The target is an Hpt domain-containing protein from Endozoicomonas.

Target sequence: MLNLENLNQVVDGDETLLEELLSTFFQSTREDILNLKTAVNNHQNALIVSFAHRIKGGAAIVGADQLASLAGDLEYSGQQIESERYEPLFLKLHDSFKSIEAHYPNL

Starting minibinder sequence: MTKKEKRKAIMEKRMEILAKIKKLEAGDDDDAAIDFLIDVLIRLKSEGEDEEELIKKFKELIQ

Modelled complex:
Amino acid sequence: MLNLENLNQVVDGDETLLEELLSTFFQSTREDILNLKTAVNNHQNALIVSFAHRIKGGAAIVGADQLASLAGDLEYSGQQIESERYEPLFLKLHDSFKSIEAHYPNL
Amino acid sequence: MTKKEKRKAIMEKRMEILAKIKKLEAGDDDDAAIDFLIDVLIRLKSEGEDEEELIKKFKELIQ
């Protein structure tokens, strides 16, 4: 679930801005997850850090707190080259995103 | 509407959005969040814009 408390305060009833932020989040995160999956499968440490970092940023803005935490964990694991953690963390991250996606079928 | 007029309108909208998002009370100066917000501004794209130059500009304005 998304915690939109902070975002709603900032957009202050501007539904067009809210839709743009959410649309950007879903589109960007779908792309980043595909690229992250490839990087995890190929053990490309720098790419894992880069794509996990991007997912963390978008997740933090839209209030996807679990997704942001998992992305941060995967980013850190990539920085430390803890490759045994890559696939388990990615699977949890992907499941977290799919759970969010299920609540926004038109996005 | 001309290309010049479209670019001006889009930049004005970006500046309006920027003013709102700069009010985000963070306690969070995470550069990942800033990069995402810049991506939102960039997706309001007009023809002929240099993405790298816009990214650089917005990083300076937010920071």
């Amino acid at each position: 679930m998304l915690n939109l408390e902070n975002l709603n305060q900032v957009v202050d009833g501007d539904e067009t801005l809210l839709e743009e932020l959410l649309s950007t989040f879903f589109q960007s995160t779908r792309e980043d997850i595909l690229n992250l999956k490839t990087a995890v499968n190929n053990h490309q440490n720098a790419l894992i850090v880069s794509f996990a970092h991007r997912i963390k940023g978008g997740a933090a803005i839209v209030g996807a707190d679990q997704l942001a935490s998992l992305a941060g964990d995967l980013e850190y694991s990539g920085q430390q080259i803890e490759s045994e953690r890559y696939e388990p963390l990615f699977l949890k991250l992907h499941d977290s995103f799919k759970s969010i996606e299920a609540h926004y079928p038109n996005l | 509407m001309t290309k010049k007029e479209k670019r001006k309108a889009i930049m004005e909208k970006r500046m309006e959005i920027l003013a709102k998002i700069k009010k985000l009370e963070a306690g969070d100066d995470d550069d990942a969040a800033i990069d995402f917000l810049i991506d939102v501004l960039i997706r309001l794209k007009s023809e002929g814009e240099d993405e790298e130059e816009l990214i650089k500009k917005f990083k300076e304005l937010i920071q």

All structures and outcomes here are computed rather than measured, with the effect of each replacement inferred from a predicted complex.

## Trial 1

The Phe36Gln variant, set against the starting design, is predicted to be a far weaker binder. Phe36, on the binder's second helix, rests against the target's Thr24, Phe25, Gly57, Gly58 and Ile61. Glycines have no side chain and likely leave a hollow that suits a flat, nonpolar ring. With polar glutamine, the binder cannot be placed reliably, so the starting design remains the running best.

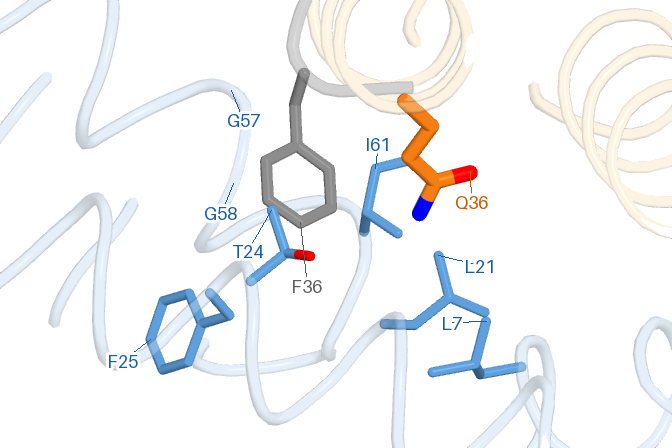
Phe36Gln is laid onto the earlier pose, with the old side chain gray, the new one orange, and target residues including Phe25, Gly58 and Ile61 blue. Each close-up shows one of several predicted models, with close polar atoms joined by dashes; the description keeps to bonds found in a majority of the models.

## Trial 2

Ile21Trp+Asp30Gln is predicted to be roughly binding-neutral. On the first helix, Ile21 only grazes target Val10, whereas tryptophan lies against the target's Asn6, Val10, Ala60 and Ile61. Gln30 has no lasting partner. The binder shifts, and among other changes its Lys20 loses a salt bridge to target Asp14. Gains and losses may cancel, and neither replacement is kept.

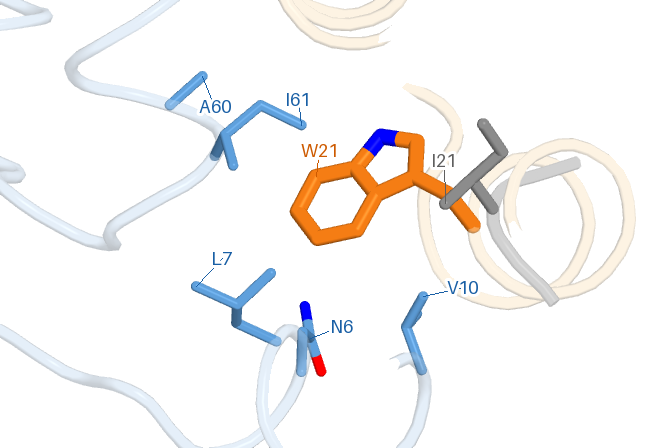
Ile21Trp appears in the new pose beside target Asn6, Val10, Ala60 and Ile61.

## Trial 3

For Asp28Ser+Phe36Glu versus the running best, the prediction is far worse. Asp28, in a binder loop, has no stable contact to lose, while glutamate puts a charge where the ring meets a largely nonpolar surface. No reliable arrangement emerges. Phe36Glu is the likelier cause, though the pair does not isolate it.

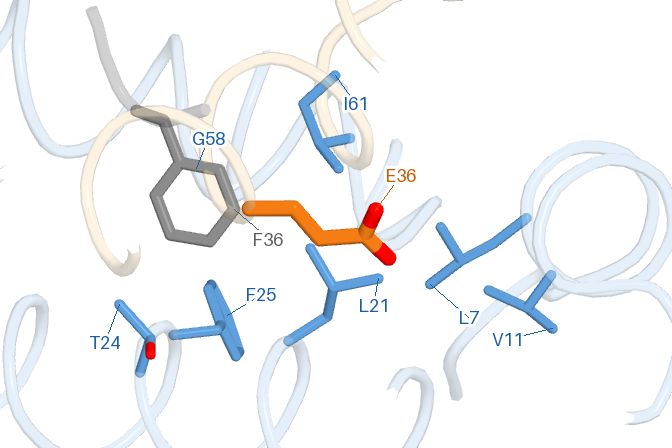
Phe36Glu is laid onto the earlier pose among target Thr24, Phe25, Gly58 and Ile61.

## Trial 4

Asp30Lys+Phe36Gly leaves the binder's predicted hold far looser than that of the running best. Glycine removes the side chain at position 36 altogether, and lysine reverses the charge of a residue that brushes target Lys56. Either could hurt, and the modelled complex is too uncertain to separate them.

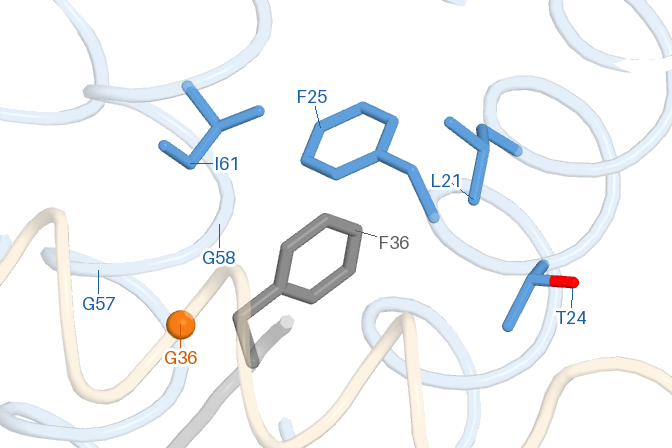
Phe36Gly is shown with target Phe25, Gly57, Gly58 and Ile61.

## Trial 5

The Asp35Leu+Leu37Phe variant shows much poorer predicted binding. In the running best, Asp35 skims target His53 and Leu37 leans on target Ile61. The variant finds no dependable placement even with Phe36 intact. A bulkier residue at 37 may crowd the interface, or leucine may suit the polar surroundings of 35 poorly.

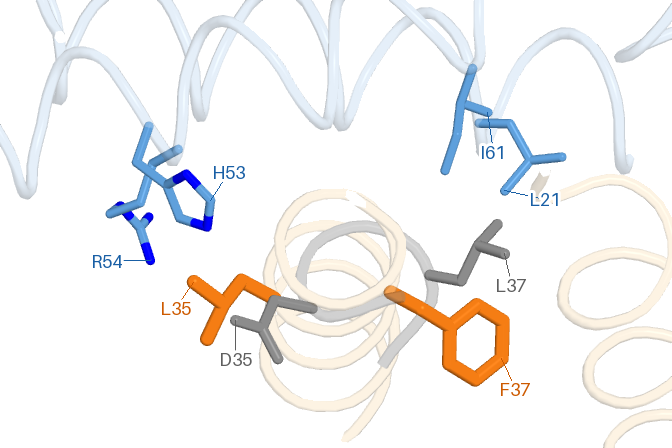
Asp35Leu+Leu37Phe is shown with target Leu21, His53, Arg54 and Ile61.

## Trial 6

The Asp30Gln+Phe36Ile variant, set against the running best, is modelled as a far weaker binder. Its position on the target is unresolved. Isoleucine is nonpolar but branched, and probably cannot match the ring's fit over target Gly57 and Gly58. Shape may therefore matter alongside hydrophobicity, although Asp30Gln could contribute.

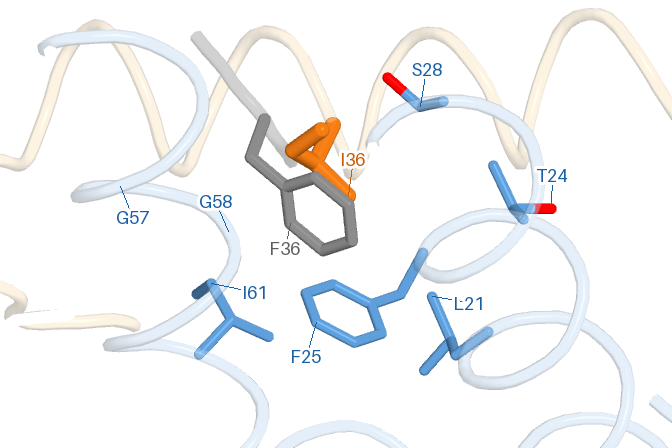
Phe36Ile appears among target Thr24, Phe25, Gly57 and Gly58.

## Trial 7

Lys13Glu+Lys20Leu is computed to be about neutral for binding. Position 13 engages the target neither before nor after, while Leu20 gives up lysine's salt bridge to target Asp14 and its contact with target Leu17. The binder shifts, bringing its Arg43 and Leu44 against target Glu20, which may compensate. The pair is not carried forward.

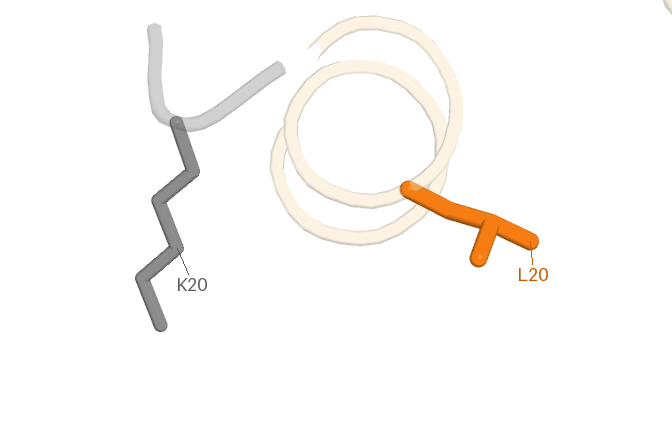
Lys20Leu is shown in the new pose, with no target residue near enough to draw.

## Trial 8

Compared with the running best, Leu24Tyr+Val40Thr comes out worse in the prediction. Tyr24 keeps leucine's contacts with target Val10 and Ile61 and adds Asn6. Thr40 stays against target Leu21 but trades target Thr24 for Glu20. Both replacements bring a hydroxyl toward nonpolar surface, a plausible cost that cannot be assigned to either alone.

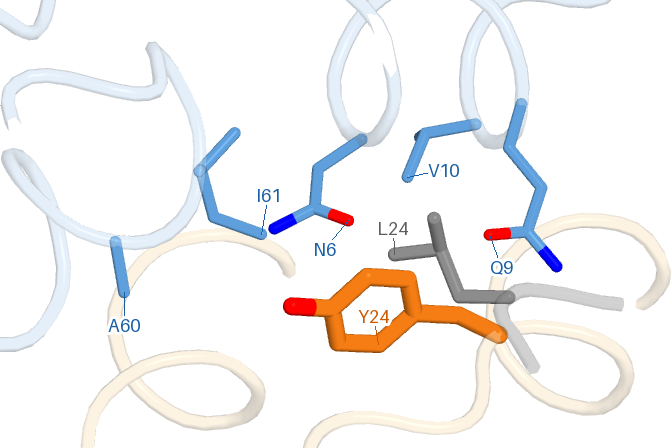
Leu24Tyr is shown beside target Asn6, Val10 and Ile61.

## Trial 9

Phe36Ser leaves the modelled hold on the target far looser. Small, polar serine probably cannot span the surface from target Phe25 to Ile61 as the ring does, and the binder has no well-defined position.

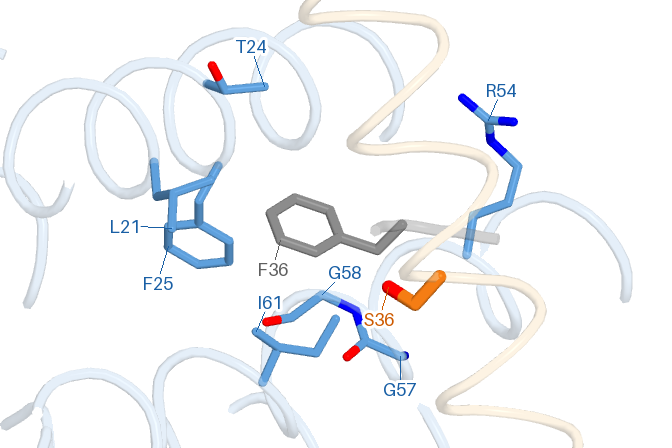
Phe36Ser appears with target Phe25, Gly57, Gly58 and Ile61.

## Trial 10

The Asp35Asn+Phe36His variant shows far poorer computed binding. No trustworthy complex results. Histidine retains a flat ring, but one smaller and more polar than phenylalanine's, which may fit the hollow badly. Removing the charge of Asp35 near target His53 could also play a part.

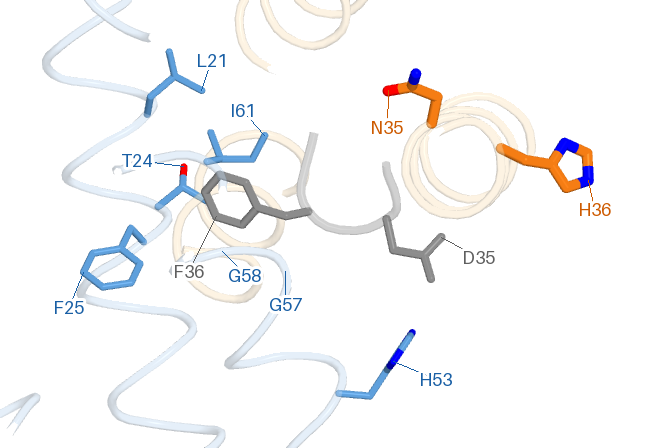
Asp35Asn+Phe36His is laid onto the earlier pose near target Phe25, His53 and Ile61.

## Trial 11

The Phe36Lys variant is expected to be a far weaker binder than the running best. The ring's contacts give way to an uncertain placement. Lysine's flexible chain is likely a poor substitute for a flat face, and its charge is costly to bury.

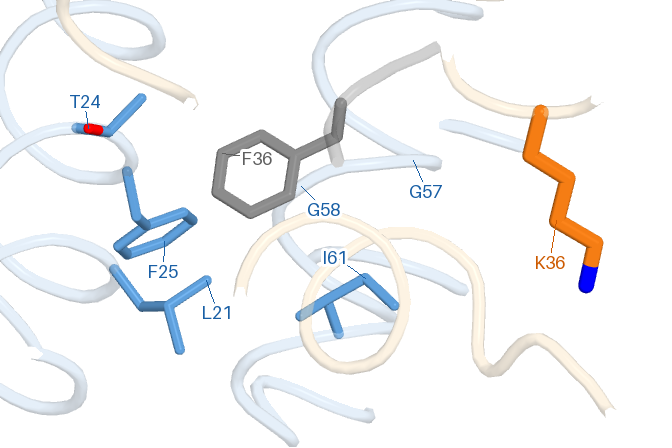
Phe36Lys is laid onto the earlier pose among target Thr24, Phe25 and Ile61.

## Trial 12

Phe36Tyr is a predicted loss for binding, though milder than the earlier ones at this position. Tyrosine still covers target Gly57, Gly58 and Ile61, and it hydrogen-bonds to the backbone of target Phe25. However, close packing with target Thr24 and Phe25 is lost, as is the salt bridge from binder Lys20. The six-membered ring seems to preserve part of the fit, without the new bond repaying the rest. The starting design is still the running best.

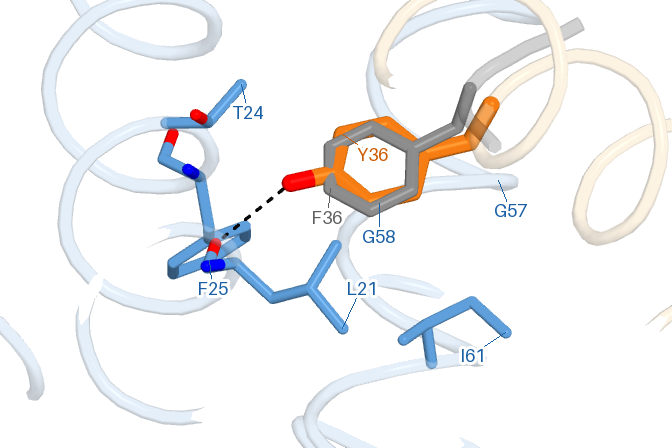
Phe36Tyr is shown with target Phe25, Gly57, Gly58 and Ile61.

## Trial 13

For Leu24Lys+Asp35Glu versus the running best, the prediction is better. Neither new side chain contacts the target steadily, although Leu24 lies against target Val10 and Ile61 beforehand. The pose shifts so that binder Leu44, Leu54 and Lys57 meet target Glu20, Leu17 and Val10 respectively, while other contacts lapse. These exchanges do not clearly explain the gain. Both replacements are carried forward as the new running best.

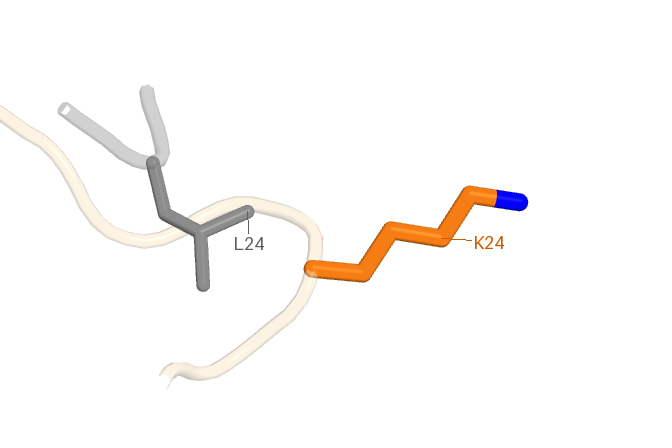
Leu24Lys appears in the new pose, with no target residue close enough to include.

## Trial 14

Glu25Leu leaves the predicted hold far tighter than that of the running best. Glu25, on the first helix, has no steady partner, whereas leucine settles against the target's Asn6, Leu7 and Ile61. This mostly nonpolar patch probably welcomes leucine because, unlike glutamate, it gives up little by leaving water.

The binder shifts again: its Arg14 forms a salt bridge with target Asp14 and its Ile17 meets target Val10, while its Leu54, Lys57 and Phe58 lose contacts. Glu25Leu joins the running best.

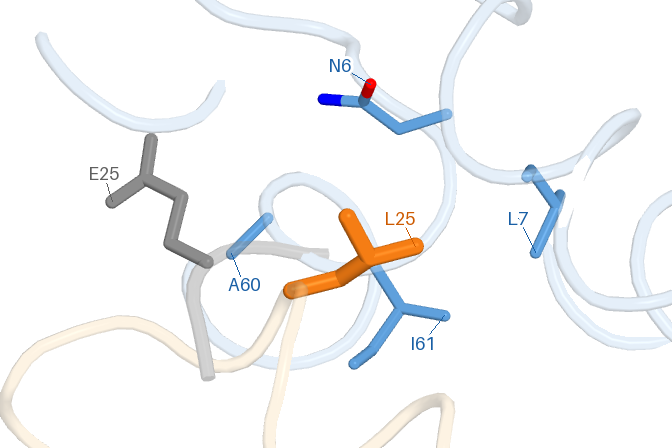
Glu25Leu is shown in the new pose with target Asn6, Leu7, Ala60 and Ile61.

## Trial 15

The Lys24Gln+Asp39Lys variant shows essentially unchanged predicted binding. Both original residues touch the target only lightly. Gln24 now hydrogen-bonds to target Asn6, and Lys39 rests on target Thr24 but approaches the like charge of target Arg54. Repulsion may offset the added contacts, and neither replacement is kept.

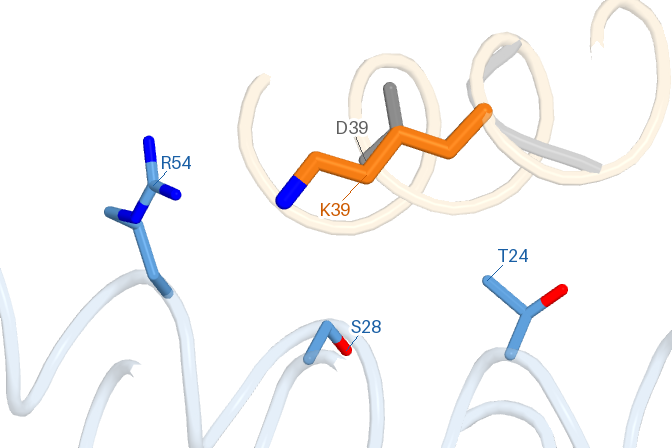
Asp39Lys is shown beside target Thr24, Ser28 and Arg54.

## Trial 16

The Lys24Gln variant, set against the running best, is predicted to be a roughly equivalent binder. Glutamine, like lysine, merely brushes target Val10, and the hydrogen bond of the previous trial does not recur. Position 24 appears peripheral in this pose, and lysine stays.

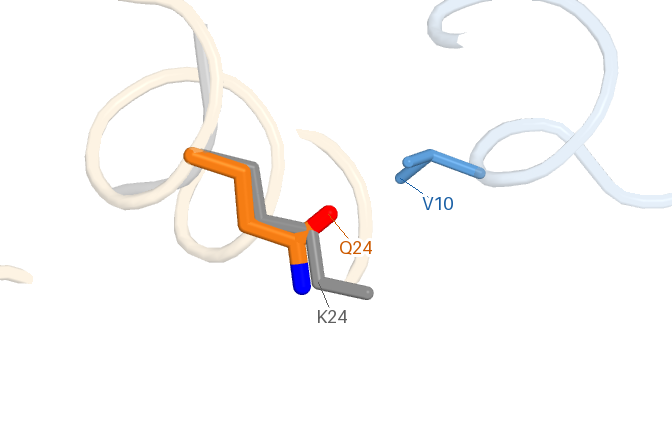
Lys24Gln appears next to target Val10.

## Trial 17

Phe36Gln is a large predicted loss for binding. In the running best, the ring sits against target Thr24, Phe25, Gly58 and Ile61, and with glutamine the placement again becomes unreliable. The contacts gained through Leu25 apparently cannot stand in for it.

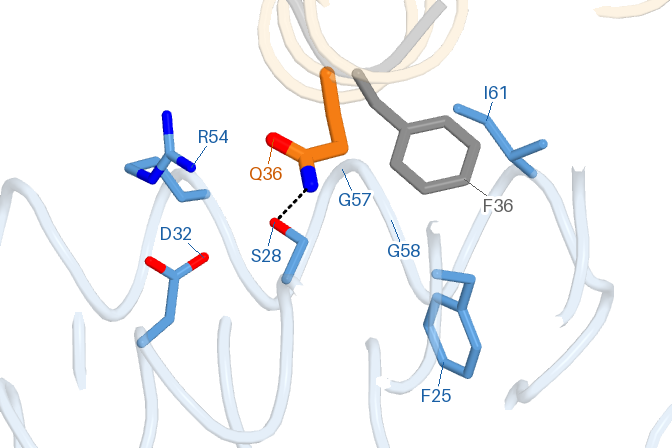
Phe36Gln is shown among target Phe25, Gly57, Gly58 and Ile61.

## Trial 18

Against the running best, Leu25Phe+Asp29Ala is computed to be about equivalent. Phe25 meets the same target residues as leucine: Asn6, Leu7 and Ile61. In the loop, Ala29 loses aspartate's contact with target His53 and salt bridge to target Lys56, but also removes a negative charge near target Glu75. These effects may balance, and the pair is not adopted.

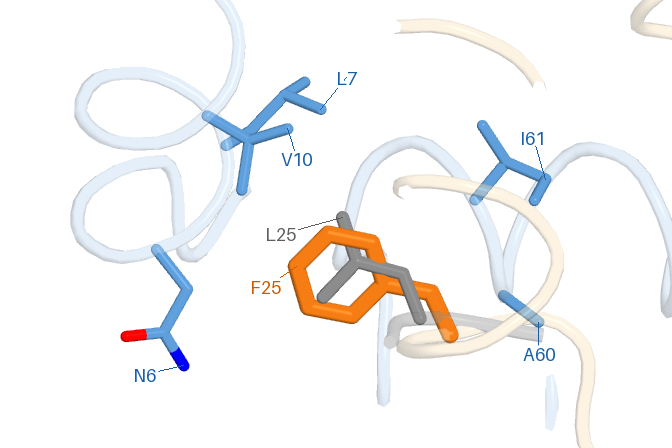
Leu25Phe is shown with target Asn6, Leu7 and Ile61.

## Trial 19

Phe36Gln+Leu41Ile leaves the expected hold far looser than that of the running best. Gln36 only skims target Gly57 and Ile61, and binder Ile21 loses its contact with target Ile61. Position 41 has no stable target contact with either side chain. Given trial 17, Phe36Gln is probably enough to explain the loss.

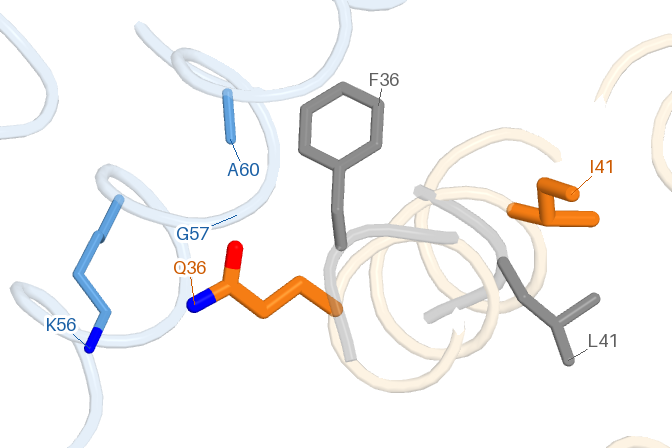
Phe36Gln+Leu41Ile appears in the new pose with target Lys56, Gly57 and Ala60.

## The final design

The overall best carries Leu24Lys+Glu25Leu+Asp35Glu and is predicted to bind far better than the starting design.

Final sequence: MTKKEKRKAIMEKRMEILAKIKKKLAGDDDDAAIEFLIDVLIRLKSEGEDEEELIKKFKELIQ

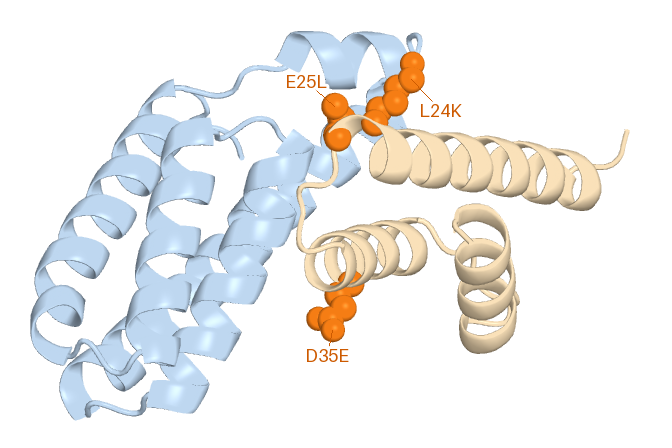
The whole final complex shows the target in pale blue and the binder in pale orange, with side chains that differ from the start as orange spheres.

## What the predictions favor

Above all, the predictions favor phenylalanine at binder position 36, against target Thr24, Phe25, Gly58 and Ile61. They also favor a sizeable nonpolar residue at 25, facing target Asn6, Leu7 and Ile61. Leucine gives the large gain there, and phenylalanine appears tolerated alongside Asp29Ala.

Around these positions, binder Ile17, Ile21, Leu37 and Val40 cover a nonpolar surface that includes target Val10, Leu17, Leu21 and Ile61. Binder Arg14, Asp31 and Arg43 add polar links to target Asp14, His53 and Gln27 respectively, although no trial tests them. Lys24 and Glu35 are favored as a pair, with glutamine serving about equally at 24.

The predictions argue against Leu24Tyr+Val40Thr and, more strongly, Asp35Leu+Leu37Phe. Most consistently, they argue against replacing Phe36: every variant that does so is predicted to bind less well, even the one with tyrosine.